Substitutions in a minibinder against a Paenibacillus larvae amidase

The target is N-acetylmuramoyl-L-alanine amidase from Paenibacillus larvae.

Target sequence, possibly a single domain: MPSFIERIKQAYSEGEEVDMNRTLQLEDWQWKQLYDNMGKAWNAGKFTDWNWMVKIENRCLTVDELAWLNNHILASSL

Starting binder: MSLDELAALITKYVKESDDPEPAVNLSEYKWIMLLMDKGEASPKARKRFKELDAYLEANAEKIMKKLAEIAQ

Predicted starting complex, target first:
């Protein structure tokens, strides 16, 4: 019978396969901060497609989408 | 109507419409208005605002009808 500690570790480990298509799991204040920060990046000309902002506002931006967008913004800032 | 209420209607418009483009454009327009109120709108944003203003005027009846349906 696994110990309590082992069961806790297992619970945190199960489903740890990273699904890069998974929607970001953020708290409400984190979604709002992400929206504001990306809106500032848009205003500075780092990307043009407002559909990114809609995905953030609807809280359906995924892990792989965030990674791609951040890299695009970084490249645009070079 | 508050900006939070408008944001909720835009979100619902995106989810419920076969053509979400008006809601996407309205969302962008709302953000630029906020930037302009703070004096922070870039030249790019100001140019885009004029384009969106014309688009929204040309599509006003369609958009207002859809928002009314969604708000019920």
């Amino acid at each position: 019978m696994p110990s309590f500690i082992e069961r806790i570790k297992q619970a945190y480990s199960e489903g740890e396969e990273v699904d890069m298509n998974r929607t970001l799991q953020l708290e409400d204040w984190q979604w709002k901060q992400l929206y504001d920060n990306m809106g500032k990046a848009w205003n500075a000309g780092k990307f043009t497609d407002w559909n990114w902002m809609v995905k953030i506002e609807n809280r359906c931006l995924t892990v792989d989408e965030l990674a791609w967008l951040n890299n695009h913004i970084l490249a645009s800032s070079l | 109507m508050s900006l939070d209420e408008l944001a909720a209607l835009i979100t619902k418009y995106v989810k419920e419409s076969d053509d979400p483009e008006p809601a996407v454009n309205l969302s962008e327009y709302k953000w630029i208005m906020l930037l302009m109120d703070k004096g922070e709108a870039s030249p790019k944003a100001r140019k885009r605002f004029k384009e969106l203003d014309a688009y929204l005027e040309a599509n006003a009846e369609k958009i207002m009808k859809k928002l009314a349906e969604i708000a019920q």

All structures here are computed, and every verdict on binding is a prediction from a modeled interface rather than a measurement.

The first trial, Val14Ala + Lys30Phe + Glu40Asp, is expected to hurt. In the starting binder, Val14 on helix 1 rests against target Val54, the backbone of loop residue Glu40 hydrogen bonds to target Asn43, and Lys30 has no lasting contact. The variant cannot be placed reliably. A smaller hydrophobic side chain at 14 may contribute, but no substitution is isolated.

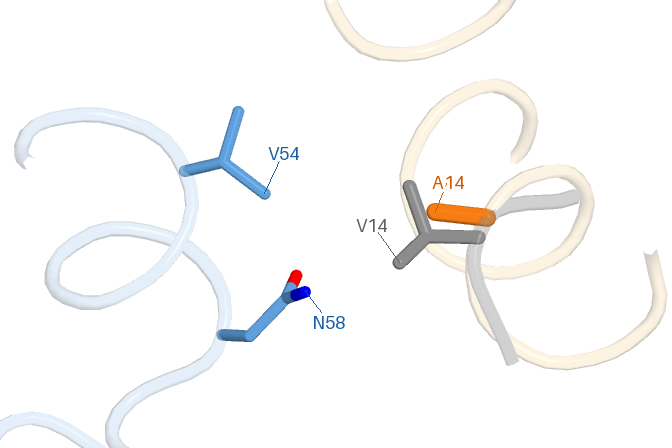
Val14Ala on the earlier pose near target Val54 and Asn58, with the old side chain gray, the new one orange and target residues blue. In every panel, a dashed line is a polar contact in that particular model; the text counts only contacts that most of the models share.

Val14Phe + Val24Arg + Ser42Thr is expected to help greatly and becomes the running best. Binder Phe14 and Arg24 still meet target Val54, though position 24 lets go of target Trp50. In the binder's loop, Thr42 keeps serine's hydroxyl and its hydrogen bonds with target Asn43 while adding a methyl group. Binder Trp31 gains a hydrogen bond to the backbone of target Gly39, and binder Lys44 loses its bond to the backbone of target Trp42. The larger side chains may fill the interface better, but the credit belongs to the set.

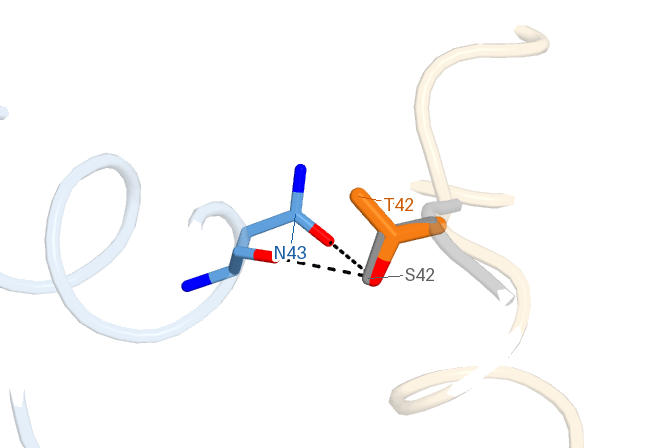
Ser42Thr beside target Asn43.

Ser27Ala, on its own, is expected to hurt badly. In the running best, Ser27 on helix 2 hydrogen bonds to target Trp50 and Glu57. Alanine removes only the hydroxyl, yet no convincing pose remains, which suggests that these bonds help position the helix.

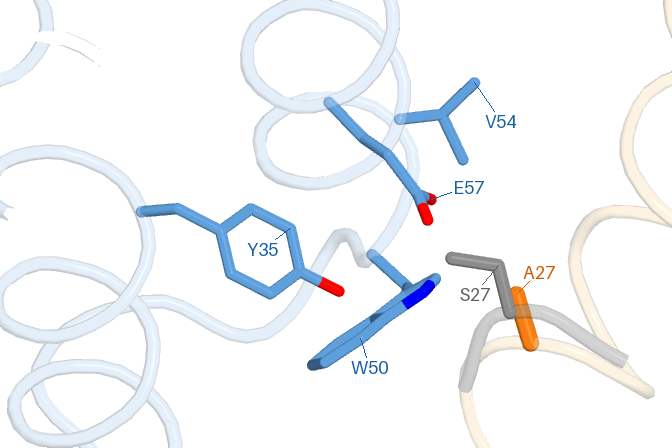
Ser27Ala with target Tyr35, Trp50, Val54 and Glu57.

Next is Thr11Ser + Trp31His + Met64Asn, which is expected to hurt. Binder Trp31 on helix 2 spans target Tyr35, Asp36, Gly39, Trp42 and Trp50, whereas the smaller, more polar histidine reaches only Trp50. That lost coverage is a plausible cause, although binder position 11 also loses its hydrogen bond to target Asn58. Position 64 has no steady contact either way.

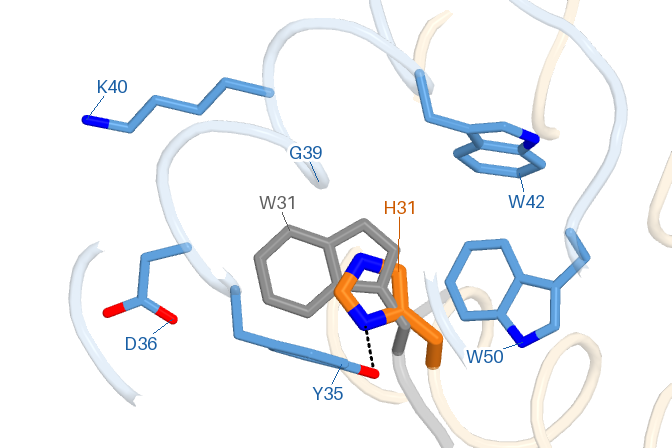
Trp31His among target Tyr35, Gly39, Trp42 and Trp50.

Glu28Tyr is expected to hurt a great deal. Despite its charge, binder Glu28 on helix 2 lies against target Trp42 and Trp50, perhaps using its methylene groups. With tyrosine the model finds no dependable pose, so a bulky, rigid ring may not fit beside these tryptophans.

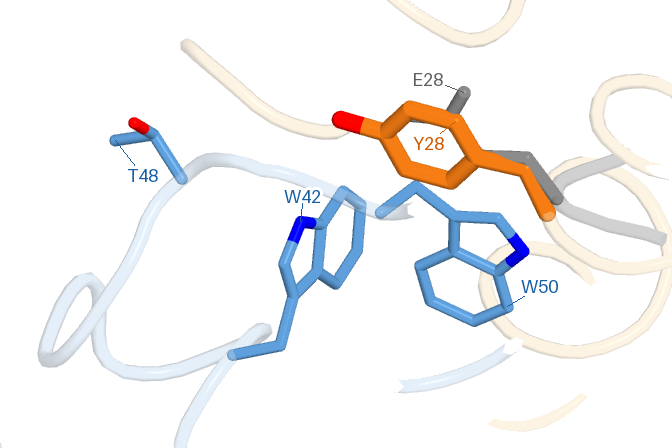
Glu28Tyr on the earlier pose, near target Trp42, Thr48 and Trp50.

Together, Ala41Asn + Lys44Thr + Ala45Ile are expected to hurt severely. Binder Ala41 and Lys44 only graze the target, but Ala45 on helix 3 sits against target Trp42. Branched isoleucine could crowd that ring, though the variant's placement is too uncertain to show it.

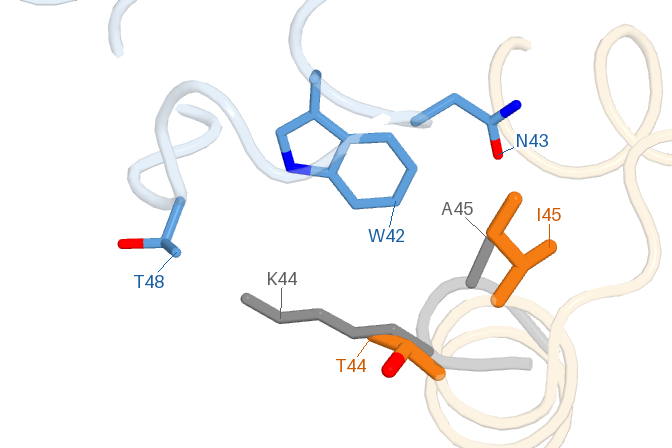
Ala45Ile and Lys44Thr on the earlier pose, near target Trp42, Asn43 and Thr48.

Ser27Asp is expected to hurt badly. Serine's hydrogen bonds to target Trp50 and Glu57 give way to an unreliable pose. Charged aspartate cannot donate a hydrogen bond and would probably repel the glutamate, so polarity alone seems insufficient here.

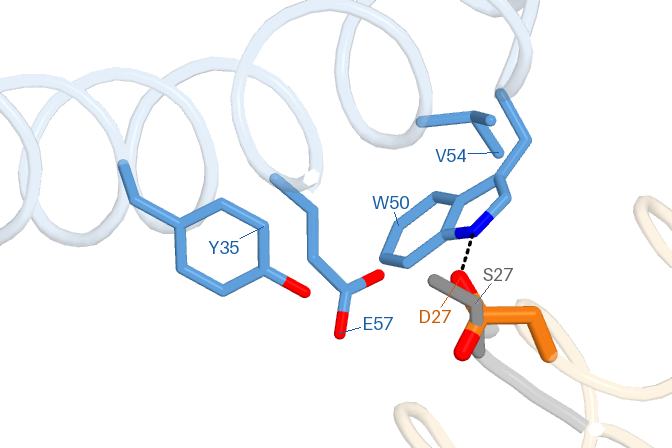
Ser27Asp with target Tyr35, Trp50, Val54 and Glu57.

Trp31Tyr is expected to help, and it joins the running best. Tyrosine keeps contact with target Tyr35, Gly39, Trp42 and Trp50, giving up Asp36 and the hydrogen bond to the Gly39 backbone. Elsewhere, binder Arg24 picks up target Asn51, and binder Lys30 loses a salt bridge with target Glu57. The contacts do not clearly explain the gain, but the single ring may sit more comfortably while covering most of the same surface.

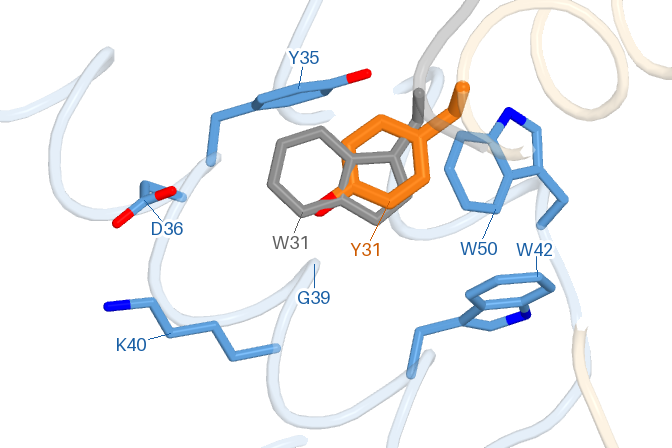
Trp31Tyr among target Tyr35, Gly39, Trp42 and Trp50.

The combination Arg24Lys + Ser27Ala + Ala71Lys is expected to hurt considerably. Binder Lys24 preserves arginine's packing against target Trp50, Asn51 and Val54, but not its hydrogen bond to Asn51. Binder Ala27 loses serine's hydrogen bonds and only brushes target Trp50, while position 71 stays out of contact. Given its earlier result alone, Ser27Ala is the likeliest cause.

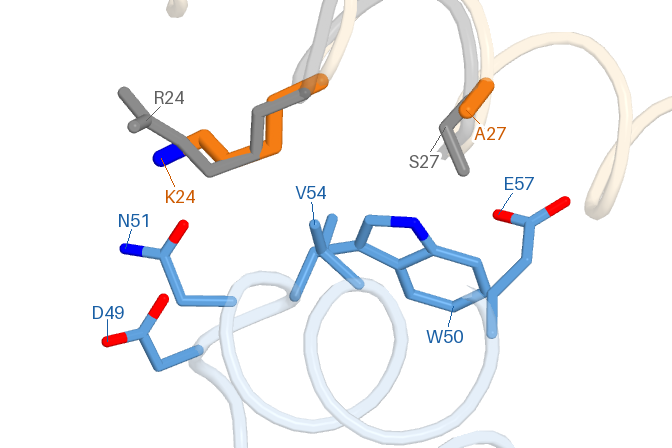
Arg24Lys and Ser27Ala with target Trp50, Asn51, Val54 and Glu57.

Arg24Trp is expected to hurt. From helix 2, the flexible arginine reaches target Trp50, Asn51 and Val54 and hydrogen bonds to Asn51, while tryptophan retains only Val54. Binder Phe14 also loses that valine, so the two rings may compete for it. A new hydrogen bond from binder Lys15 to target Asn58 apparently does not compensate.

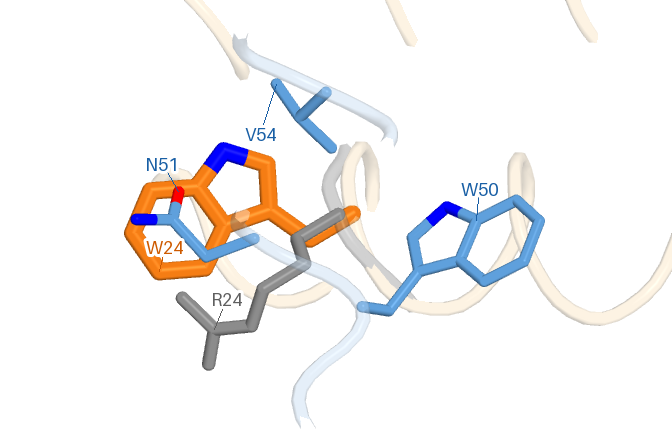
Arg24Trp beside target Trp50, Asn51 and Val54.

Glu28Ile + Glu40Tyr + Thr42Ser is expected to hurt heavily. It alters both the binder residue lying against target Trp42 and Trp50 and the loop that holds target Asn43, and no trustworthy pose results. Serine at 42 makes the same kinds of contact as threonine in the starting binder, so suspicion falls more on the other substitutions.

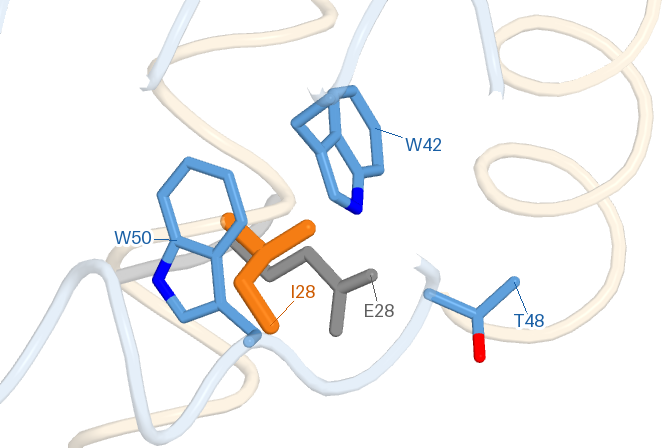
Glu28Ile on the earlier pose, near target Trp42, Thr48 and Trp50.

Then comes Arg24Ala + Glu28Phe + Lys44Met, expected to hurt sharply. The binder has no settled placement, so any reason is an inference. Alanine cannot reproduce arginine's hydrogen bond to target Asn51, and phenylalanine puts a ring beside the target tryptophans, as Glu28Tyr does. Binder Lys44 has only a glancing contact with target Gly45 to lose.

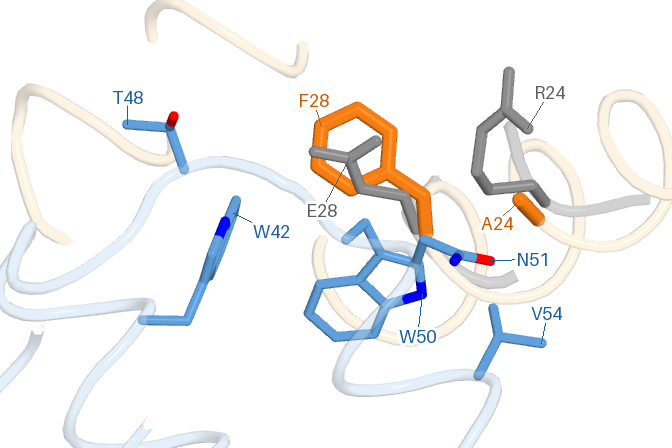
Arg24Ala and Glu28Phe with target Trp42, Trp50, Asn51 and Val54.

By itself, Ala45Gly is expected to hurt. Removing the methyl group ends the contact with target Trp42, and nearby binder Thr42 loses its hydrogen bonds to target Asn43. Glycine's flexibility may loosen the start of helix 3 and the adjoining loop, which would let a small change reach beyond its own position.

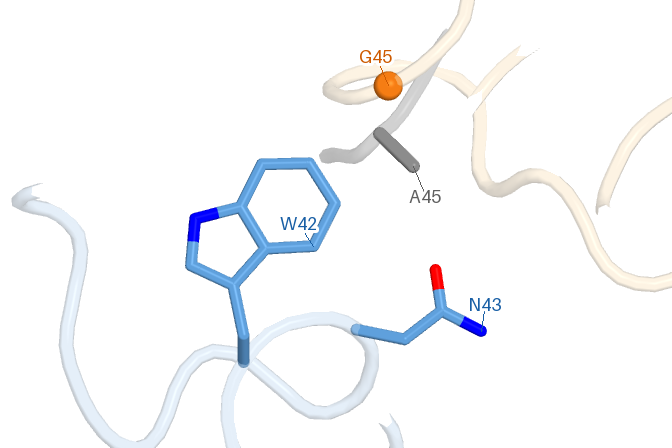
Ala45Gly beside target Trp42 and Asn43.

Ser27Arg + Glu28Tyr + Tyr31His is expected to hurt a lot. In the running best, these helix 2 positions all meet target Trp50, and the variant cannot be placed with confidence. Glu28Tyr is damaging alone, and removing the serine hydroxyl and shrinking the ring at 31 may add to that.

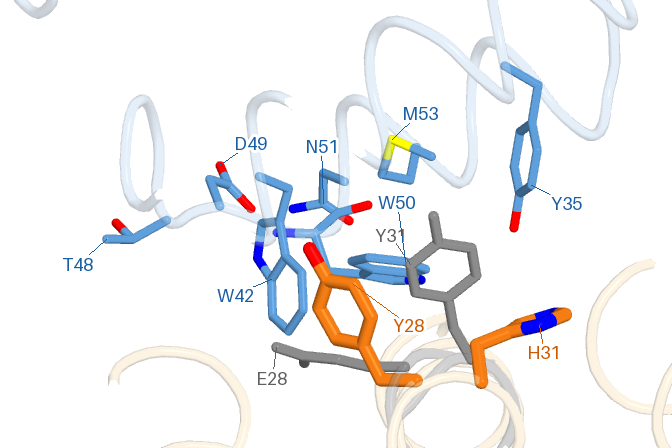
Tyr31His and Glu28Tyr on the earlier pose, near target Tyr35, Trp42 and Trp50.

As a group, Glu28Ala + Thr42Gln + Arg48Gln is expected to hurt greatly. No reliable pose emerges. Alanine may be too short to replace glutamate against target Trp42 and Trp50, and glutamine too long to copy threonine's bonds to target Asn43. Binder Arg48 only skims target Trp42 beforehand.

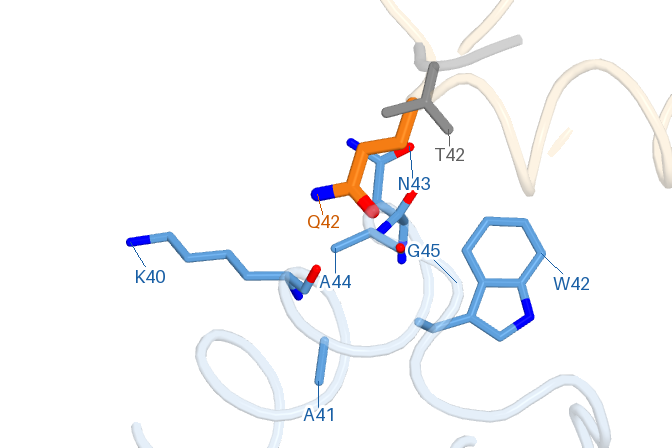
Thr42Gln on the earlier pose, near target Trp42, Asn43 and Gly45.

Tyr29Arg + Glu61Asp + Ile70Leu is expected to help and is carried into the running best. None of these positions, on helices 2 and 3, has a steady target contact before or after, and binder Arg24 actually loses its packing against target Val54. The contacts do not explain the result, though an effect on the binder's own fold is possible.

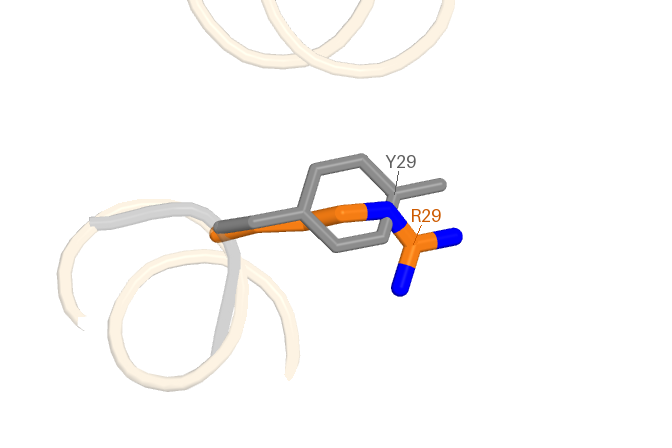
Tyr29Arg, with no target residue close enough to draw.

Phe14Tyr + Ser27Arg + Arg48Lys is expected to hurt substantially. Binder Tyr14 still meets target Val54, and binder Lys48 settles against target Trp42. Binder Arg27 touches target Val54, forms a salt bridge with Glu57 and hydrogen bonds to Asn58, but serine's bond to target Trp50 is gone and the pose shifts. Binder Arg24 and Lys44 gain contacts too. The long arginine may push the binder into a poorer fit, which added contacts need not repair.

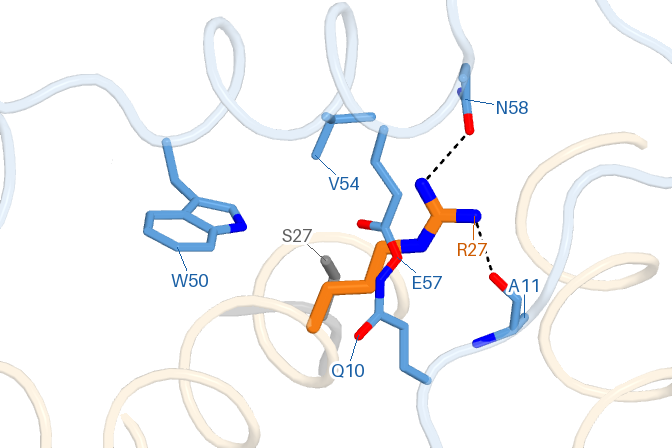
Ser27Arg near target Trp50, Val54, Glu57 and Asn58, with the old binder laid onto the new pose.

Arg24Leu + Leu35Ser + Ala45Val is expected to hurt badly. Beforehand, binder Arg24 lies against target Trp50 and Asn51, binder Leu35 against target Asn43, and binder Ala45 against target Trp42. Afterward the placement is uncertain. Shorter reach at 24, lost packing at 35 and crowding at 45 could each contribute.

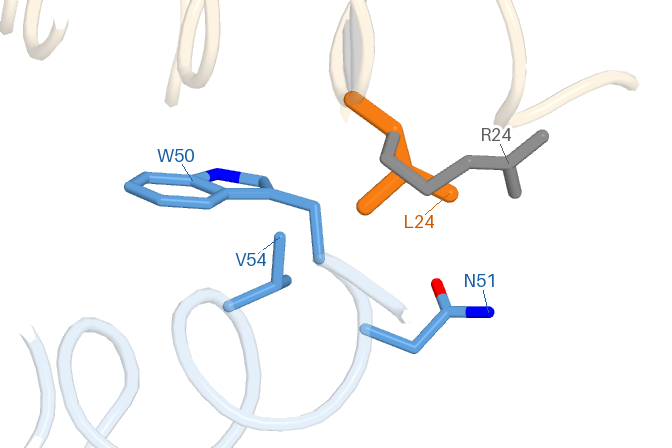
Arg24Leu on the earlier pose, near target Trp50, Asn51 and Val54.

The best design overall carries Val14Phe + Val24Arg + Tyr29Arg + Trp31Tyr + Ser42Thr + Glu61Asp + Ile70Leu. Its interface is modeled with confidence, and it is predicted to bind far better than the start.

Final binder: MSLDELAALITKYFKESDDPEPARNLSERKYIMLLMDKGEATPKARKRFKELDAYLEANADKIMKKLAELAQ

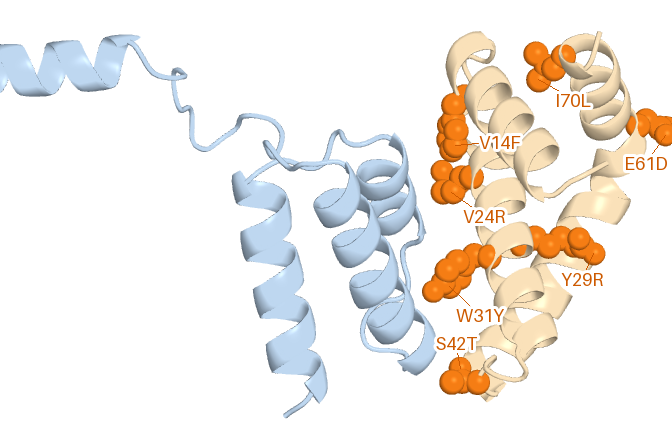
The whole final complex, with the target pale blue, the binder pale orange and side chains that differ from the start as orange spheres.

The predictions favor a binder whose helix 2 fits closely against target Trp42 and Trp50. Binder position 27 calls for serine, whose small hydroxyl bonds to target Trp50 and Glu57. Glutamate is preferred at 28, and a broad aromatic at 31, with tyrosine ahead of tryptophan. Binder Ile32 and the small Ala45 complete the packing around target Trp42. On one flank, binder Leu35, the Glu40 backbone and Thr42 hold target Asn43. On the other, binder Phe14 covers target Val54, while the long, flexible Arg24 reaches target Trp50 and Asn51.

Single substitutions argue against alanine or aspartate at binder position 27, tyrosine at 28, tryptophan at 24 and glycine at 45. The predictions also disfavor arginine at 27, the other replacements tried at 28, histidine at 31 and branched side chains at 45, although that evidence comes only from combinations.